The target is a bacterial mRNA interferase: MAEIEIWRGDIVLVDLSGALGGEKKNDASIGARPCVVVQNDGGNRASPLTIVAPLNDAKQYKGYPTQVQVTPQDGVQKDCIVDCGHLRNIDRDARIQKWLGRLSAAAMTRVNEALKASLGL

The starting design is a helical minibinder of 71 residues: SDSEDLYVQLRLLANLLYVILEEKGIKNTEKGKEMIKRVKELVEQAKESGNREEYFKIKKEIQKIVREALS

The site combines a target helix bearing N112, L115, K116 and L119, the chain's end at G120 and L121, and nearby strands and loops that supply R8, V38, Q39, N40, I51, L87, R88 and N89. The binder meets it with its first and third helices. All structures and binding effects here are computed with a model, and none is measured. Each mutant is built on the best design so far, the current lead, and compared with it.

With V to T at position 19, in the first helix, the binder is predicted to engage the target less strongly than the starting design does. V19 rests against target R8 and N40, whereas threonine only grazes them. The binder also loses the contact from L16 to target K116 and the hydrogen bond from E23 to target N112. Threonine has nearly the shape of valine, so the nonpolar surface it gives up probably matters.

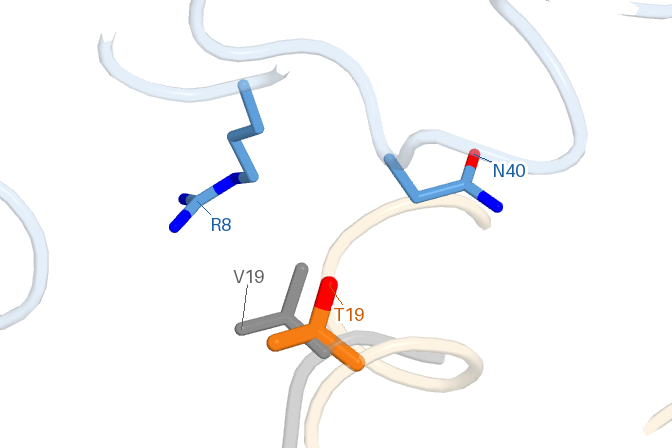
V to T at binder position 19 beside target R8 and N40, with the old side chain in gray, the new one in orange and target residues in blue. In every panel, a dashed line is a polar contact in that particular model; the discussion ignores those that don't recur across predictions.

Changing Q to L at position 63, in the third helix, gives a mutant that performs worse in the model than the current lead. Both side chains touch target L121, but only glutamine can hydrogen-bond to the backbone of target L119. Binder L16 gains a contact with target L115, while binder L70 leaves target K116. The missing backbone bond is a likely cause.

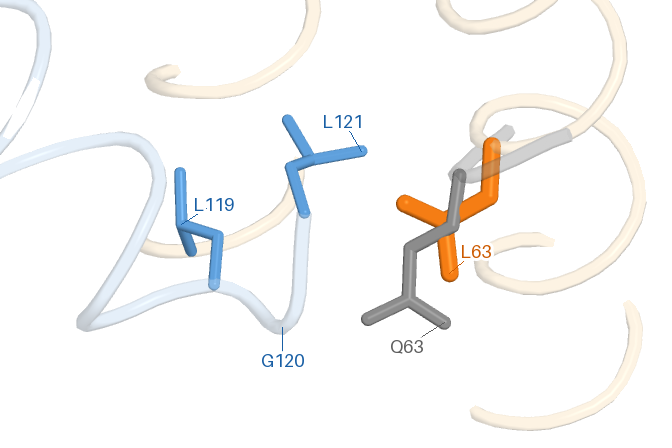
Q to L at binder position 63, with target L119, G120 and L121.

Against the current lead, N to Q at position 15 loses on predicted affinity. N15 lies against target Q39 and hydrogen-bonds to both the side chain and backbone of target N40. Glutamine keeps the backbone bond but trades the other for one to Q39. Although binder V8 and L16 gain contacts, the longer side chain seems to fit this polar loop less well.

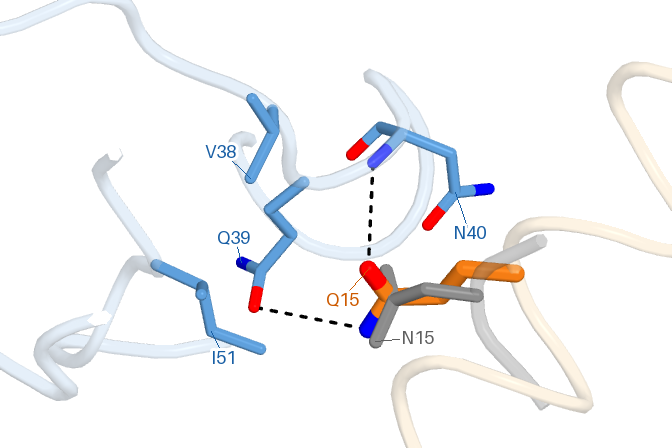
N to Q at binder position 15, with target V38, Q39, N40 and I51.

A mutant combining L to I at position 12, N to K at position 15 and V to F at position 19 is predicted to bind far less strongly than the current lead. The original residues meet target I51, L87 and L119, the Q39–N40 loop, and R8. The model cannot place the mutant reliably, so there are no new contacts to read. Crowding by lysine and phenylalanine is plausible, but no single change can be blamed.

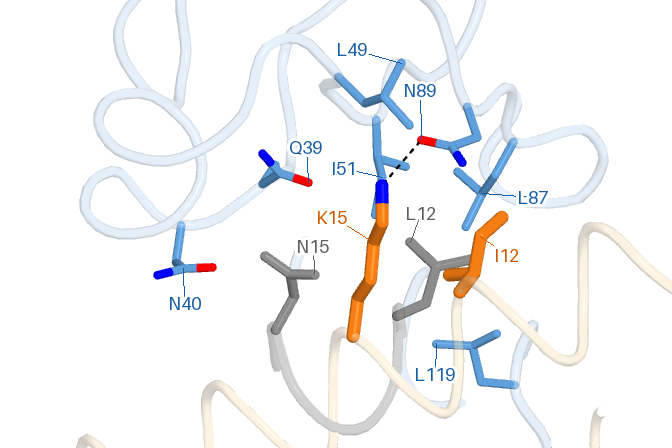
L to I at binder position 12 and N to K at position 15, with target Q39, N40, L49, I51, L87, N89 and L119.

Together, R to H at position 11, N to S at position 15 and R to K at position 67 perform better in the model, and this mutant becomes the current lead. H11 gives up arginine's hydrogen bonds to target Q39 and N89 and only brushes target I51. S15 keeps the bonds to the side chain and backbone of target N40. K67 lies against target L121, where arginine bonded to the backbone of target G120. Elsewhere, binder V8 reaches target N89, while binder L16 and E23 let go of target K116 and N112. Shorter side chains may let the binder settle more comfortably, though the credit cannot be divided.

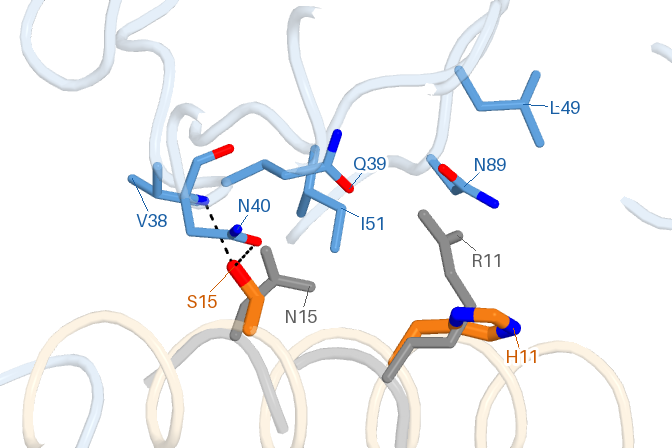
N to S at binder position 15 and R to H at position 11, with target V38, Q39, N40, L49, I51 and N89.

Against the current lead, Y to I at position 18 wins on predicted affinity and is carried forward. Both residues lie against target N40, and the new contacts appear elsewhere: binder S15 adds a hydrogen bond to target Q39, and binder V8 reaches target L87. Removing the large ring may let the first helix seat better.

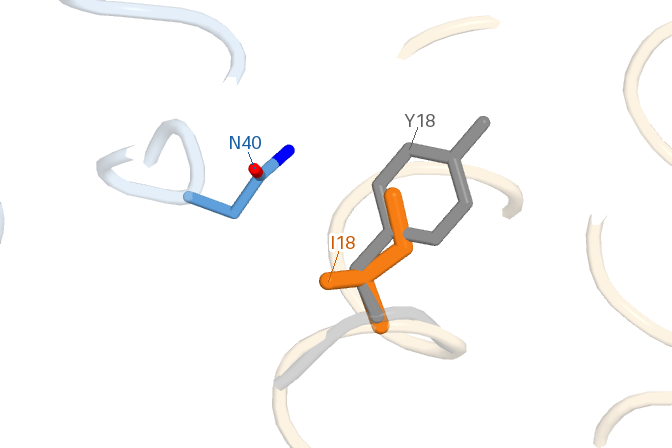
Y to I at binder position 18, with target N40.

With V to W at position 66, the binder is expected to engage the target far less strongly than the current lead does. Tryptophan still touches target L121, as valine did, but the binder shifts. Its H11 and L16 gain contacts, while its V8 leaves target L87, its K67 leaves target L121 and its S15 loses the bond to target Q39. The bulky ring apparently fits only by displacing the binder.

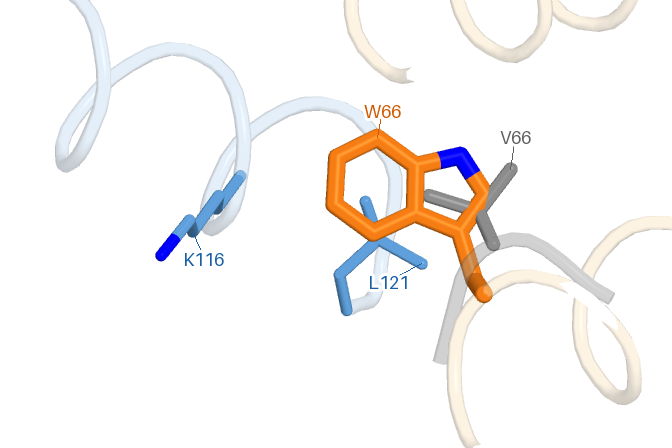
V to W at binder position 66, with target K116 and L121.

Changing D to S at position 5 gives predicted binding on par with the current lead, so aspartate stays. D5 forms a salt bridge with target R88, and serine finds no lasting partner. Salt bridges at the rim of an interface compete with water, which may be why this one is dispensable.

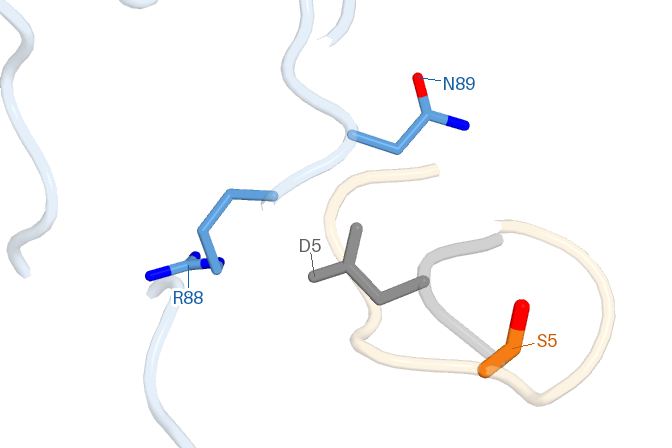
D to S at binder position 5, with target R88 and N89.

D to M at position 2 ties on predicted affinity and is not kept. From the loop at the binder's start, D2 pairs with target R88 and R95, while methionine makes no persistent contact. These charge pairs also seem to contribute little.

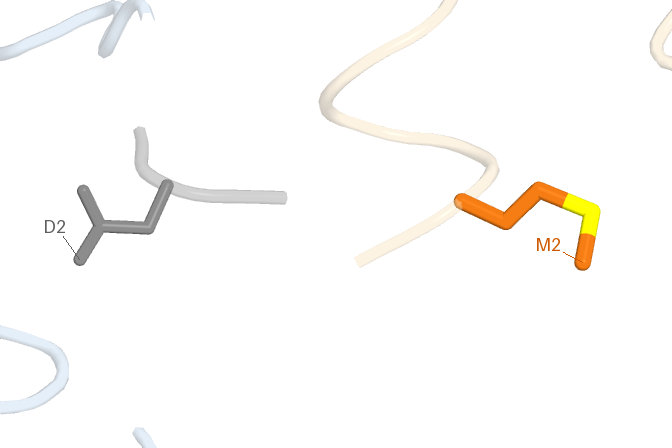
D to M at binder position 2, with the old binder laid onto the new pose and no target residue near enough to draw.

With K to A at position 67, the binder is predicted to engage the target less strongly than the current lead does. Lysine lies along target L121, which alanine scarcely reaches. A lone methyl group may leave that leucine too exposed.

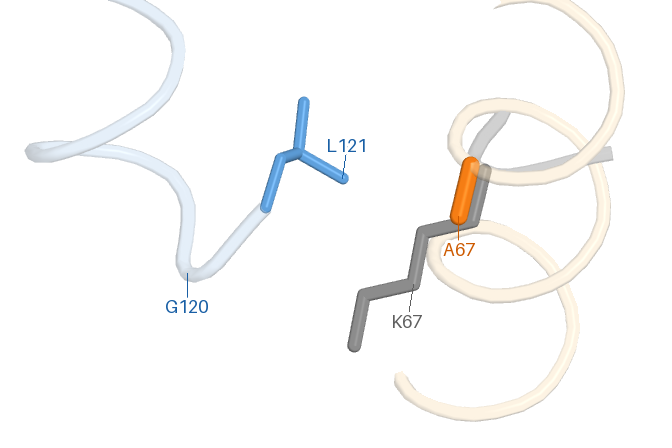
K to A at binder position 67, with target G120 and L121.

Changing V to D at position 19 gives a mutant that performs worse in the model than the current lead. Aspartate stays against target N40 and forms a salt bridge with target R8. Binder L12, S15 and L16 gain packing contacts, but S15 loses its hydrogen bond to target Q39. As with threonine, a polar group seems a poor substitute for valine, and the charge pair may not repay the cost of shedding water.

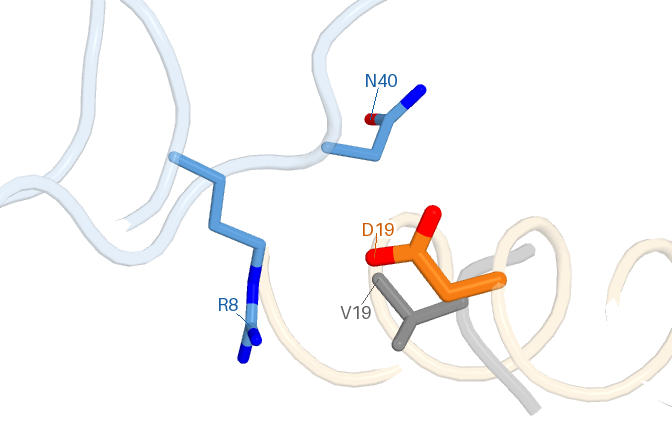
V to D at binder position 19, with target R8 and N40.

Against the current lead, L to R at position 13 loses heavily on predicted affinity. L13 nestles against target L119 and L121. Arginine keeps to L119, bonding to its backbone, but abandons L121, and the binder shifts. Binder H11, L16 and E23 gain contacts, while binder V8 and Q9 part from target L87 and L119. A long, charged side chain probably suits this hydrophobic patch badly.

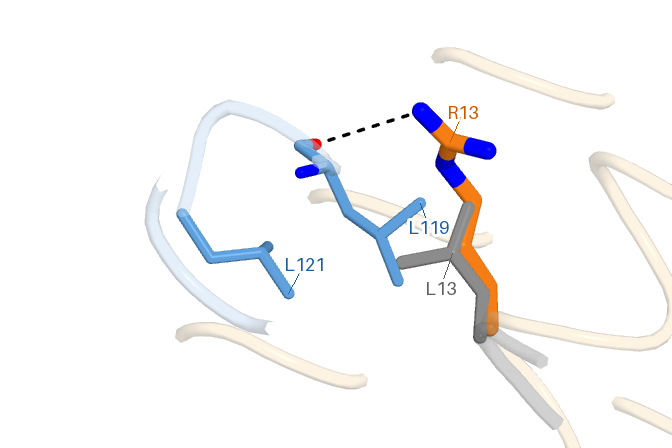
L to R at binder position 13, with target L119 and L121.

With L to I at position 70, the binder is expected to engage the target about as strongly as the current lead does, and leucine stays. Isoleucine keeps the contact with target K116 and adds one with target L121. Either nonpolar shape appears to serve.

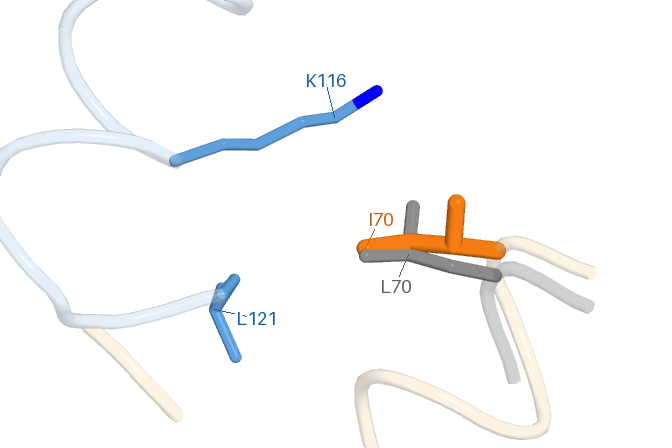
L to I at binder position 70, with target K116 and L121.

Changing H to Y at position 11 performs on par with the current lead in the model and is not adopted. Histidine only skims target I51 and N89, whereas tyrosine rests against N89. The firmer contact brings no clear benefit, suggesting that this position carries little of the interface.

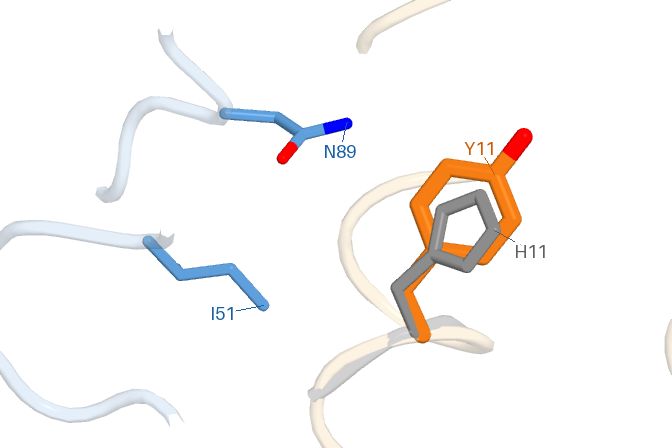
H to Y at binder position 11, with target I51 and N89.

L to A at position 12 wins on predicted affinity, making this mutant the current lead. Leucine touches target I51, L87 and L119, and alanine keeps only L119. The contacts alone do not explain the gain. Leucine may be slightly too large for the space, and alanine also favors a helix.

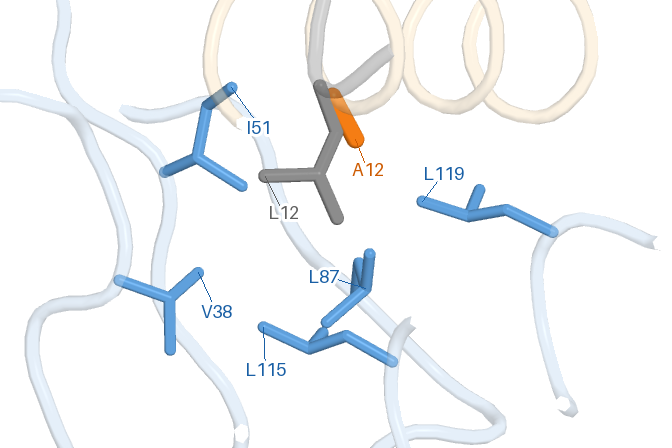
L to A at binder position 12, with target V38, I51, L87, L115 and L119.

With K to N at position 67, the binder is predicted to engage the target about as strongly as the current lead does, so lysine stays. Asparagine makes only slight contact with target L121, much as alanine did. Coverage of that leucine therefore cannot by itself explain why alanine fared worse, although that change was made before position 12 became alanine.

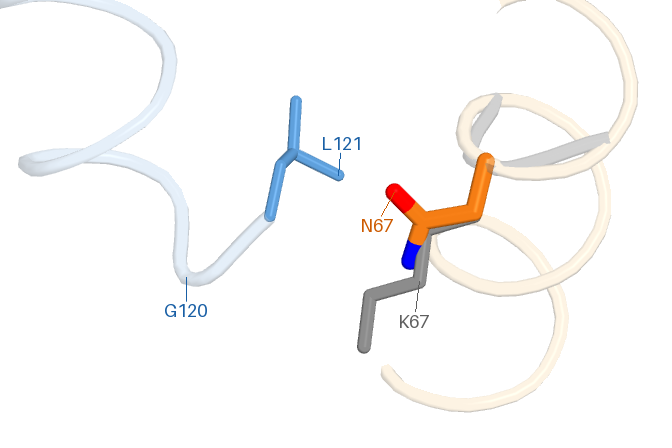
K to N at binder position 67, with target G120 and L121.

A mutant combining S to E at position 15, Q to W at position 63 and V to L at position 66 performs far worse in the model than the current lead. The original residues hydrogen-bond to target Q39, N40 and L119 and flank target L121. No trustworthy arrangement emerges for the mutant. Every change adds bulk where the binder already meets the target, which may cause crowding, but their effects cannot be separated.

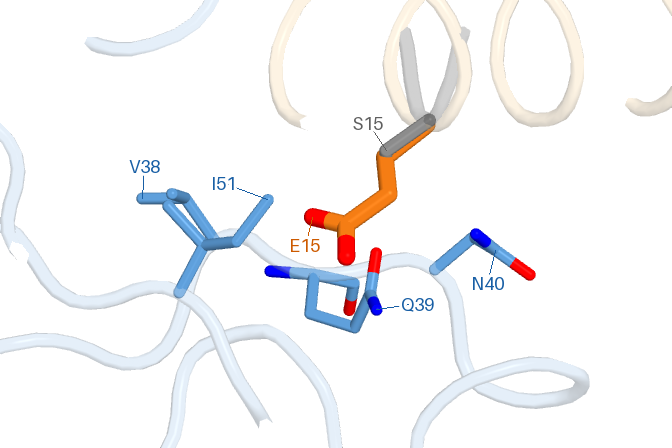
S to E at binder position 15, with the mutant laid onto the earlier design's pose beside target V38, Q39, N40 and I51.

Against the current lead, L to F at position 16 ties on predicted affinity and is not kept. Leucine sits loosely among target R8, L115, K116, L119 and L121, while phenylalanine presses against target N112, L115, K116 and L121. There seems to be room for a ring here, but filling it brings no evident gain.

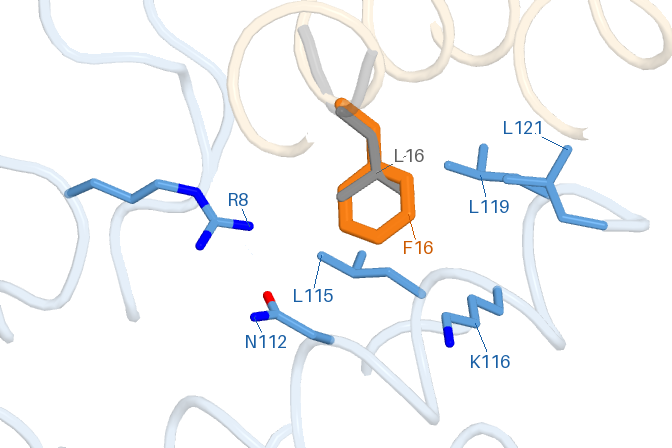
L to F at binder position 16, with target R8, N112, L115, K116, L119 and L121.

The best design carries H11, A12, S15, I18 and K67. It is predicted to bind far better than the starting design, and its interface is modelled with confidence.

Its sequence is: SDSEDLYVQLHALASLLIVILEEKGIKNTEKGKEMIKRVKELVEQAKESGNREEYFKIKKEIQKIVKEALS

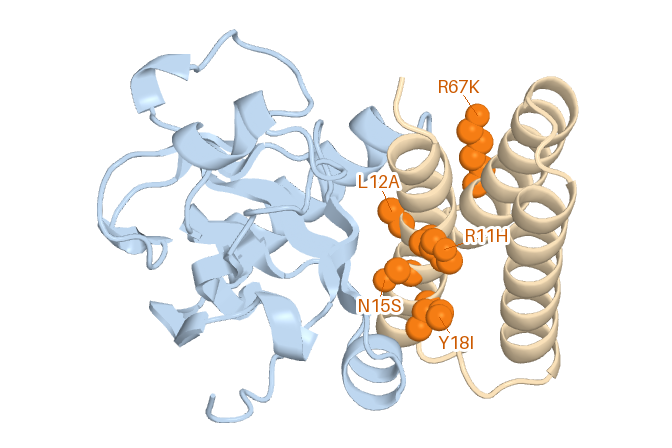
The whole final complex, with the target in pale blue, the binder in pale orange and the side chains that differ from the start as orange spheres.

Against this target, the predictions favor a binder that fits closely around L119 and L121 and hydrogen-bonds to the Q39–N40 loop. On the binder, that means leucine at position 13 and compact valine at 66 against the target's leucines, and glutamine at 63 to bond to the backbone of target L119. Beside the loop, they favor alanine at binder position 12, isoleucine at 18 and nonpolar valine at 19. They also point to a short hydrogen-bonding residue at 15, though serine was only tested alongside other changes.

Binder positions 11, 16 and 70 tolerate the similar residues tried, position 67 accepts lysine or asparagine better than alanine, and the salt bridges from positions 2 and 5 are each dispensable. The predictions argue against arginine at 13, longer side chains at 15, polar ones at 19, leucine at 63 and a large ring at 66. An added contact or salt bridge is not enough to raise predicted affinity here, and every improved mutant makes a side chain smaller.